Substitutions in a minibinder against a Fructilactobacillus florum protein

The target was the pyridoxamine 5'-phosphate oxidase N-terminal domain-containing protein from Fructilactobacillus florum.

Target sequence: MKNTLTTFKEITHAVENINLATVSEEGIVSNSIVTFNQDDTADNVYYVLTNYQSHRAQNIITHPQVAVSSWFEQKSGKRFSSNNATAKVHTDLDFIAAVAGNHPAMTKFGTDFSGKCILEITLKSALIEDFAGNVQNVEF

Starting minibinder sequence: GLEELREKMQKVKFELLIYASQMPGEPIDYEGALRKQFEKIAKELGVDSPEAEKIFEETLKEFMSLIQ

The predicted pose of the binder on its target:
């Protein structure tokens, strides 16, 4: 029998993309699909490489509360989501290089990080859902 | 084989579309990016043929049609 955290980790290791919702200072929602990369040790920390001038990055600077969701993962038929998450924007090139060095997906299409940033997303809690309407909660 | 190459190149195409959407306003050498991944995958699979090159060309054509 698998515990809830183990199930959560299986989903996050299987999905490659998430929906990321951010809010501008003016209250305008931005909703986008991004490739994310899980931190090597923390089960609830994820990295996204994007342009610093993107709406998602700029929104996080002024409003760090974010929401994320995945679609159902094909093998398990489960997905995760969180409305209880924060993010921060990293522009330090040494930090970007260190994270990208640990995540081949970030260097797959290029290694020039000028104008780019890493969004560090931290989940405080998440929901696991299946097609039958079963819901499990994970706290971090 | 060639079918596996085609499957992997379709995945690369999708990954590059998402990458491009995360980099608004960024000038990206899409053909170069796809070529690099194609050469890596083709080497890993041991396919080096005109048929493999056609798979690359089809993938690039599909990609460029999706980003116009």
């Amino acid at each position: 029998m698998k515990n809830t955290l183990t199930t959560f980790k299986e989903i996050t290791h299987a999905v490659e993309n998430i929906n990321l919702a951010t809010v501008s200072e003016e209250g305008i929602v931005s909703n986008s699909i991004v490739t994310f990369n899980q931190d090597d040790t923390a089960d609830n920390v994820y990295y996204v490489l994007t342009n610093y001038q993107s709406h998602r990055a700029q929104n996080i600077i002024t409003h760090p509360q974010v929401a994320v969701s995945s679609w159902f993962e094909q093998k398990s038929g489960k997905r995760f989501s969180s409305n209880n998450a924060t993010a921060k924007v990293h522009t330090d090139l040494d930090f970007i290089a260190a994270v990208a060095g640990n995540h081949p997906a970030m260097t797959k299409f290029g290694t020039d990080f000028s104008g780019k940033c890493i969004l560090e997303i931290t989940l405080k809690s998440a929901l696991i859902e299946d097609f039958a309407g079963n819901v499990q909660n994970v706290e971090f | 084989g060639l079918e596996e190459l085609r499957e992997k190149m379709q995945k690369v195409k999708f990954e590059l579309l998402i990458y491009a959407s995360q980099m608004p306003g960024e000038p990206i050498d899409y053909e170069g990016a796809l070529r690099k991944q194609f050469e890596k995958i083709a080497k890993e699979l041991g396919v080096d043929s005109p048929e493999a090159e056609k798979i690359f060309e089809e993938t690039l054509k599909e990609f460029m049609s999706l980003i116009q």

All structures and effects on binding described here were computed, and none was measured.

Trial 1. The substitutions Y19H and Q37N in the starting binder were together predicted to diminish binding and were discarded. They put a smaller, more polar ring in helix 1 and shortened an amide side chain in helix 2. Neither design could be placed reliably on the target, so contacts could not explain the result.

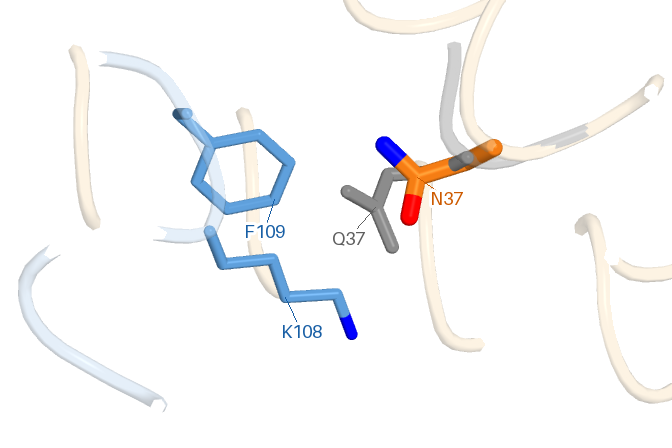
Binder substitution Q37N near target Lys108 and Phe109, with the old side chain in gray, the new one in orange and target residues in blue. These views use one predicted model apiece and draw its polar contacts as dashes; the text follows the consensus of the predictions, so the two can differ.

Trial 2. K11A with E26N was predicted to diminish binding, and the starting sequence remained the working design. The pair removed a positive charge from helix 1 and a negative charge from the following loop. The binder's placement stayed uncertain, and the loss could not be assigned to either substitution.

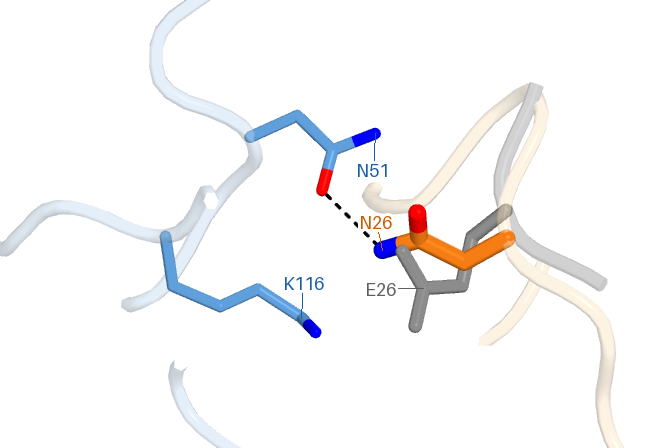
Binder substitution E26N near target Asn51 and Lys116.

Trial 3. V12L left predicted binding about the same and was not kept. A slightly longer hydrophobic side chain at this position in helix 1 was not enough to give the binder a well-defined position on the target.

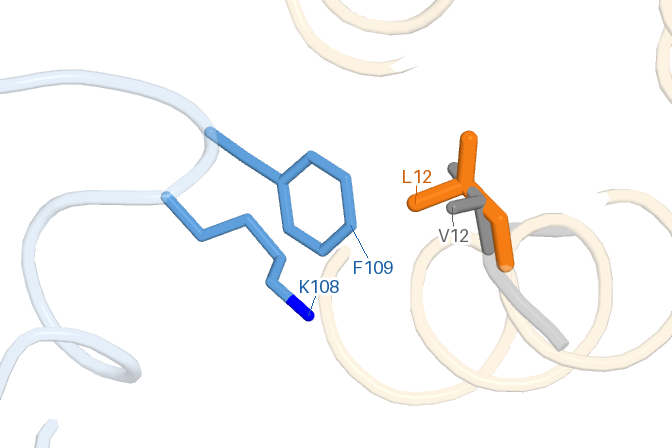
Binder substitution V12L near target Lys108 and Phe109.

Trial 4. The loop substitutions E26L and P27D were predicted to boost binding, and both entered the working design. The binder now adopted a credible pose, in which its Leu26 lay against target Asn51, Gly115 and Lys116, while its Asp27 made no lasting contact. Leucine plausibly suited the exposed backbone at the glycine and the aliphatic stem of the lysine. Removing the proline may also have reshaped the loop, and the two effects were not separated.

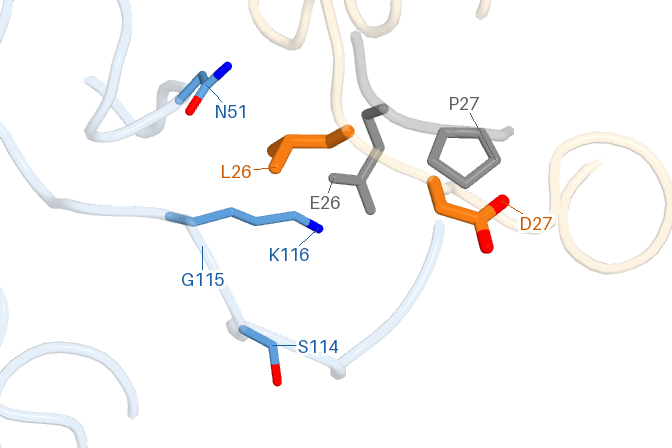
Binder substitutions E26L and P27D with target Asn51, Ser114, Gly115 and Lys116.

Trial 5. With S21N, predicted binding was essentially unchanged, and the working design stayed as it was. Binder Ser21, in helix 1, only grazed target Arg56, and the asparagine brushed target Ile33 and Arg56 just as lightly. Exchanging small polar residues at the rim of the interface appeared to matter little.

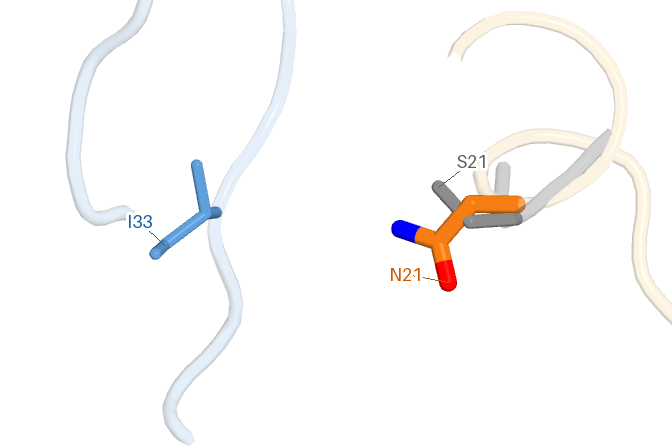
Binder substitution S21N near target Ile33.

Trial 6. Combining Q10E and V12L in helix 1 was predicted to boost binding, and both were carried forward. Binder residue 10 had no stable target contact in either form, while residue 12 rested against target Phe109 before and after. The longer leucine may have covered the aromatic ring better, a benefit perhaps hidden in trial 3 when the binder had no settled pose. An indirect effect of the new glutamate on charge or helix stability was also possible.

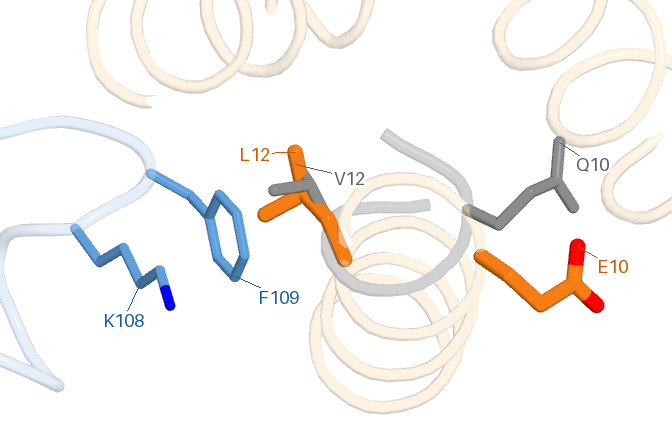
Binder substitutions V12L and Q10E with target Lys108 and Phe109.

Trial 7. E15F and L16Q, both in helix 1, were predicted to diminish binding sharply and were rejected. Binder Glu15 had formed a salt bridge with target Lys108, and both it and binder Leu16 had packed against target Phe109. The variant could no longer be placed reliably. Loss of the charge pair and a polar amide beside the target's ring were both plausible causes.

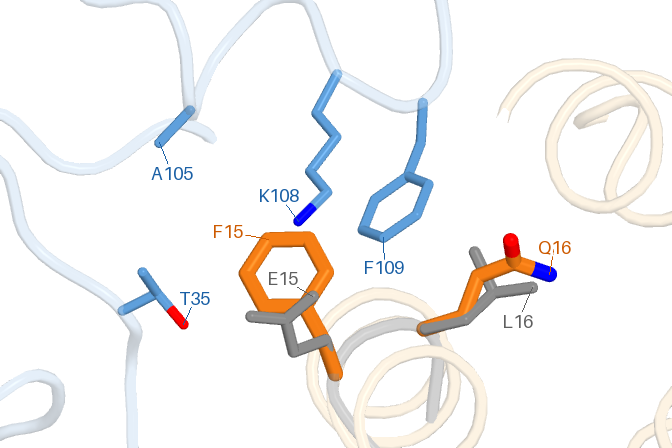
Binder substitutions E15F and L16Q, overlaid on the earlier design's pose, with target Thr35, Ala105, Lys108 and Phe109.

Trial 8. Q22K with I28N was predicted to diminish binding greatly, and neither was kept. Binder Gln22, in helix 1, had lain against target Val34 and hydrogen-bonded to the backbones of target Thr35 and Leu49 and to the Thr35 side chain. Its own backbone had bonded to target Thr50 and the backbone of target Asn51. Binder Ile28, in the loop, had only skimmed target Lys116. The variant had no dependable pose. A glutamine amide both donates and accepts hydrogen bonds, whereas lysine's charged tip only donates, so disruption of this network was a likely cause, although I28N may have contributed.

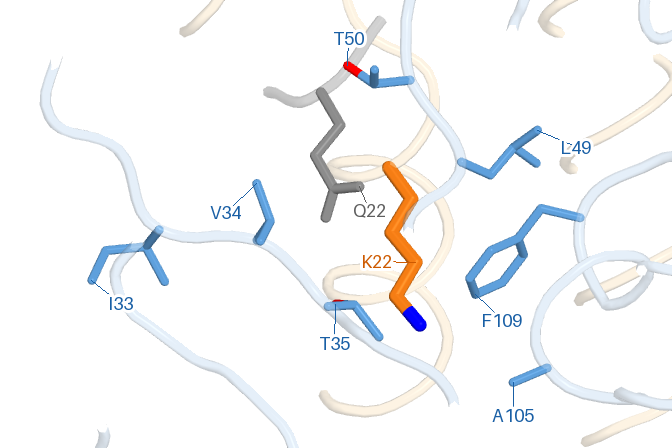
Binder substitution Q22K, overlaid on the earlier design's pose, with target residues including Val34, Thr35, Leu49 and Thr50.

Trial 9. The pair L16M and L26D was predicted to diminish binding severely and was dropped. Binder Leu16 had contacted target Phe109, and binder Leu26 had covered target Asn51, Gly115 and Lys116, but the variant's placement was uncertain. Methionine preserved hydrophobic character, so the short, charged aspartate seemed the likelier cause despite the nearby lysine, though neither substitution was tested alone.

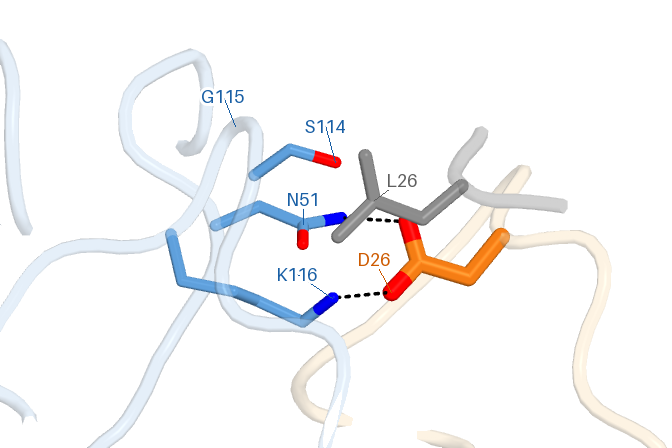
Binder substitution L26D near target Asn51, Ser114, Gly115 and Lys116.

Trial 10. On its own, Y19E was predicted to diminish binding greatly, and the working design kept its tyrosine. From helix 1, binder Tyr19 had packed against target Phe109 and hydrogen-bonded to target Lys116. With glutamate, no reliable pose remained. A carboxylate could in principle pair with the lysine, so the loss suggested that the ring's bulk and reach mattered more than an opposing charge.

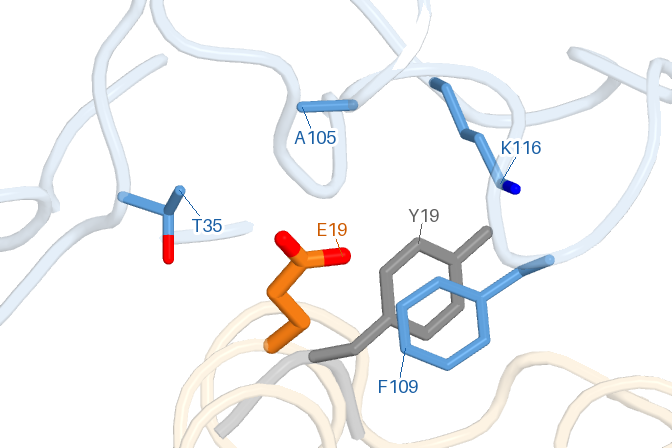
Binder substitution Y19E near target Thr35, Ala105, Phe109 and Lys116.

Trial 11. E15W together with Y19V was predicted to diminish binding steeply and was not adopted. The new side chains could reproduce neither the salt bridge from binder Glu15 to target Lys108 nor the hydrogen bond from binder Tyr19 to target Lys116, and the pose became uncertain. Both original residues had also touched target Phe109, but hydrophobicity alone was apparently no replacement for their shapes and polar groups.

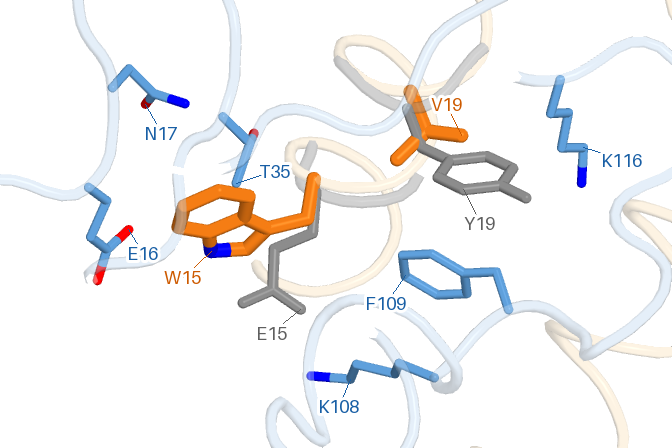
Binder substitutions E15W and Y19V, overlaid on the earlier design's pose, with target residues including Lys108, Phe109 and Lys116.

Trial 12. I28L and Q37D were predicted to diminish binding by a wide margin and were set aside. Binder Gln37, in helix 2, had hydrogen-bonded to the backbone of target Lys108 and leaned on target Lys108 and Phe109, whereas binder Ile28 had scarcely reached target Lys116. The variant lacked a trustworthy pose. Aspartate is shorter than glutamine and has no amide donor, which could explain the loss, though an effect of I28L on the loop was not excluded.

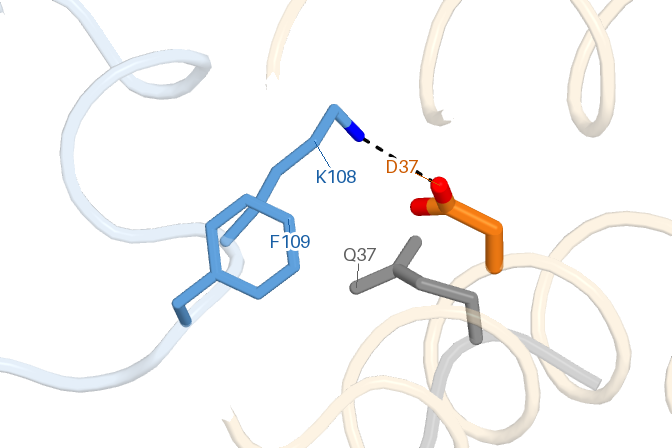
Binder substitution Q37D near target Lys108 and Phe109.

Trial 13. Pairing L26D with Q37K was predicted to diminish binding strongly, leaving the working design unchanged. Charged residues replaced both the leucine against target Asn51, Gly115 and Lys116 and the glutamine against target Lys108 and Phe109, and no clear placement emerged. Lost nonpolar packing in the loop and a positive charge near target Lys108 could each have contributed.

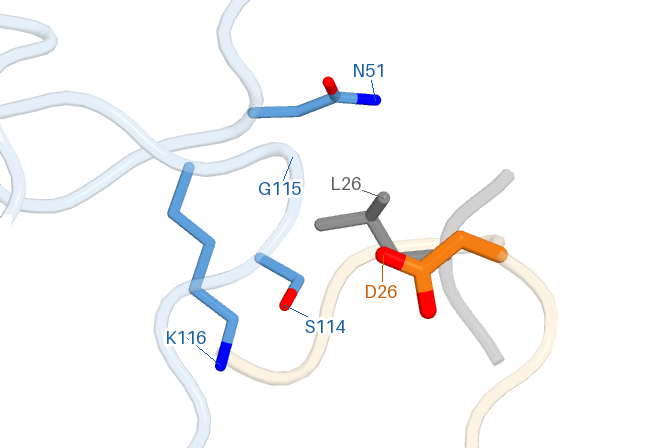
Binder substitution L26D, overlaid on the earlier design's pose, with target Asn51, Ser114, Gly115 and Lys116.

Trial 14. The loop substitution P24Q was predicted to boost binding and joined the working design. Binder residue 24 hydrogen-bonded through its backbone to target Asn51 both before and after, so the contacts did not account for the gain. Release from proline's restricted geometry may have let the loop settle more comfortably.

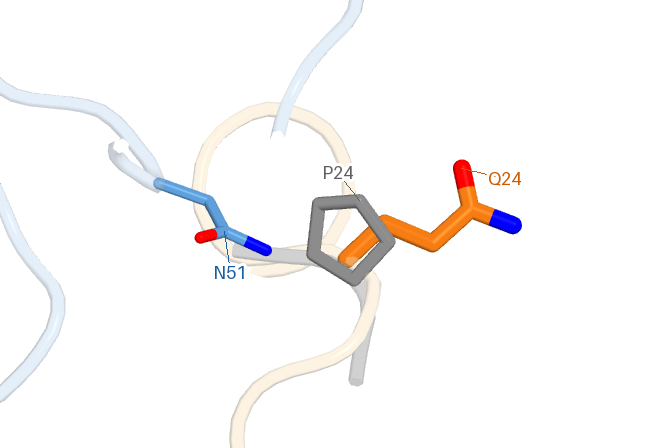
Binder substitution P24Q near target Asn51.

Trial 15. Q24V made no appreciable difference to predicted binding, so the glutamine stayed. Valine preserved the backbone hydrogen bond to target Asn51. That such different side chains performed alike suggested that the preceding gain had come from removing proline.

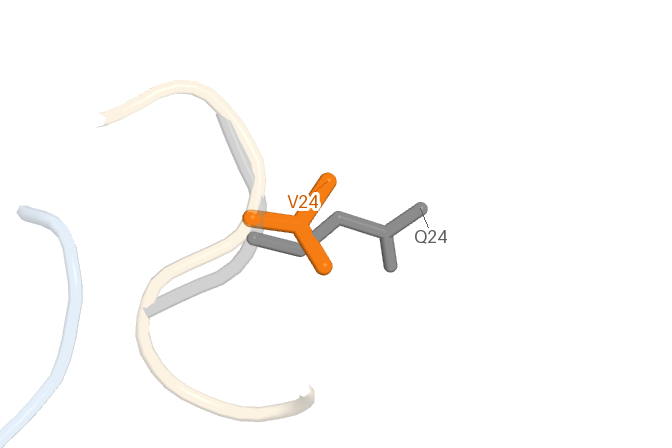
Binder substitution Q24V, with no target residue close enough to be drawn.

Trial 16. L16I and S21N, in helix 1, were predicted to boost binding, and both were retained. Binder Ile16 packed against target Phe109 as the leucine had, while binder residue 21 lost its faint contact with target Arg56. The backbone of neighboring binder Gln22 gained a hydrogen bond to target Arg56 and lost the one to the backbone of target Asn51. S21N alone had been neutral in an earlier design, which hinted at a better fit of isoleucine against the ring, but a joint effect remained possible.

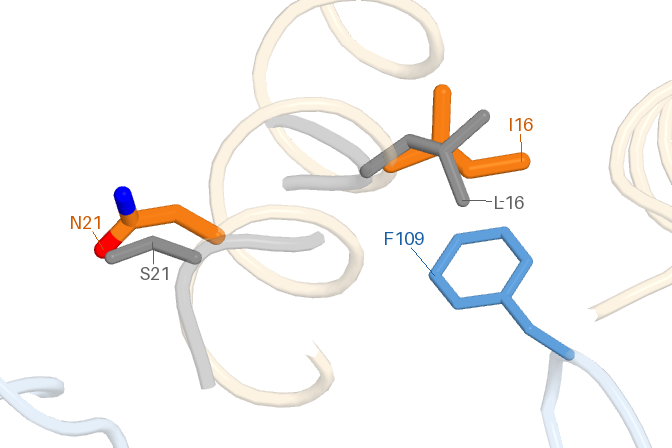
Binder substitutions L16I and S21N with target Phe109.

Trial 17. After S65E and L66A, predicted binding was about the same, and neither was kept. These helix 3 positions made no persistent target contact in either design. The backbone hydrogen bond from binder Gln22 to target Arg56 disappeared without evident cost, suggesting that it contributed little.

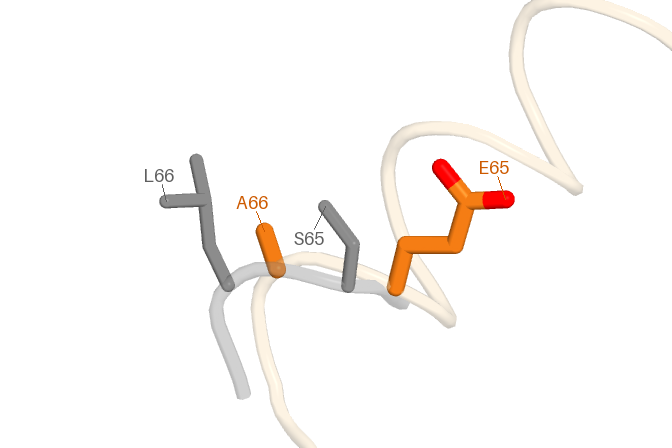
Binder substitutions S65E and L66A, with no target residue close enough to be drawn.

Trial 18. L12M with Q37K was predicted to diminish binding greatly and was rejected. The substituted residues' own contacts did not explain this: binder Met12 still met target Phe109, and binder Lys37 kept the hydrogen bond to the target Lys108 backbone and the packing against Lys108 and Phe109. Elsewhere, binder Glu15 and Ala33 lost their packing against target Phe109, and binder Gln22 lost its bond to target Arg56. The longer, more flexible side chains may have loosened the cluster around the ring, and the new lysine may have been repelled by target Lys108.

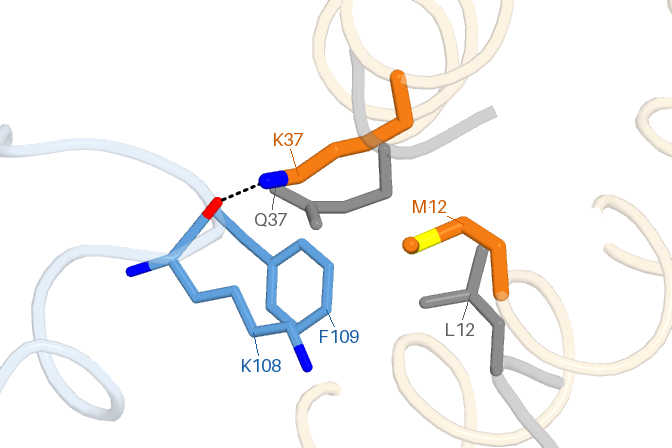
Binder substitutions Q37K and L12M with target Lys108 and Phe109.

The best design was that of trial 16, carrying Q10E, V12L, L16I, S21N, P24Q, E26L and P27D. It was predicted to bind far better than the starting design, and its interface was modelled with confidence.

Final sequence: GLEELREKMEKLKFEILIYANQMQGLDIDYEGALRKQFEKIAKELGVDSPEAEKIFEETLKEFMSLIQ

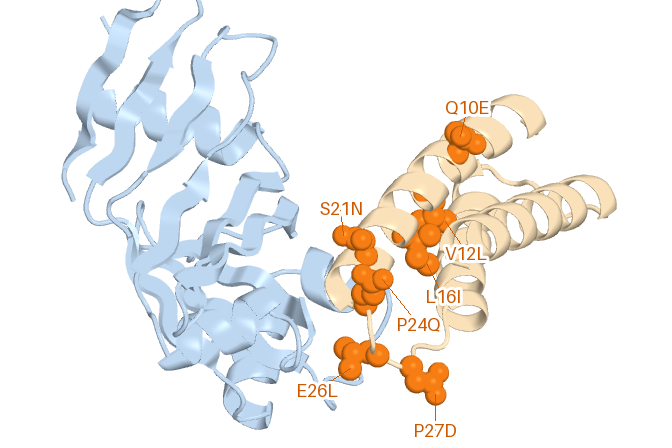
The whole final complex, with the target in pale blue, the binder in pale orange and side chains that differ from the start as orange spheres.

The predictions favored a binder that surrounded target Phe109, using branched aliphatic side chains at binder Leu12 and Ile16, an aromatic ring at Tyr19 and a small nonpolar residue at Ala33. They also favored specific polar groups around this cluster: the carboxylate of binder Glu15 for target Lys108, the hydroxyl of binder Tyr19 for target Lys116, and the long, neutral amide of binder Gln37 for the target Lys108 backbone.

On the adjoining surface, the favored design used the amide of binder Gln22 to hydrogen-bond to the target strands at Thr35 and Leu49. Hydrophobic side chains completed the interface, with binder Met23 against target Leu49, Thr50 and Lys116, and binder Leu26 against target Asn51, Gly115 and Lys116. Binder position 24 acted through its backbone and accepted glutamine or valine. Binder Met23 and Ala33 were never varied, so their roles rested on modelled contacts alone.

In the binder, the predictions disfavored proline at position 24 and glutamate at 19, each on the evidence of a single substitution. Paired substitutions further argued against histidine or valine at 19, aromatics at 15, methionine at 12, glutamine or methionine at 16, lysine at 22, aspartate or asparagine at 26, and asparagine, aspartate or lysine at 37. Although the target site presented lysines, every variant that put a new acidic residue at binder position 19, 26 or 37 was predicted to bind far more weakly.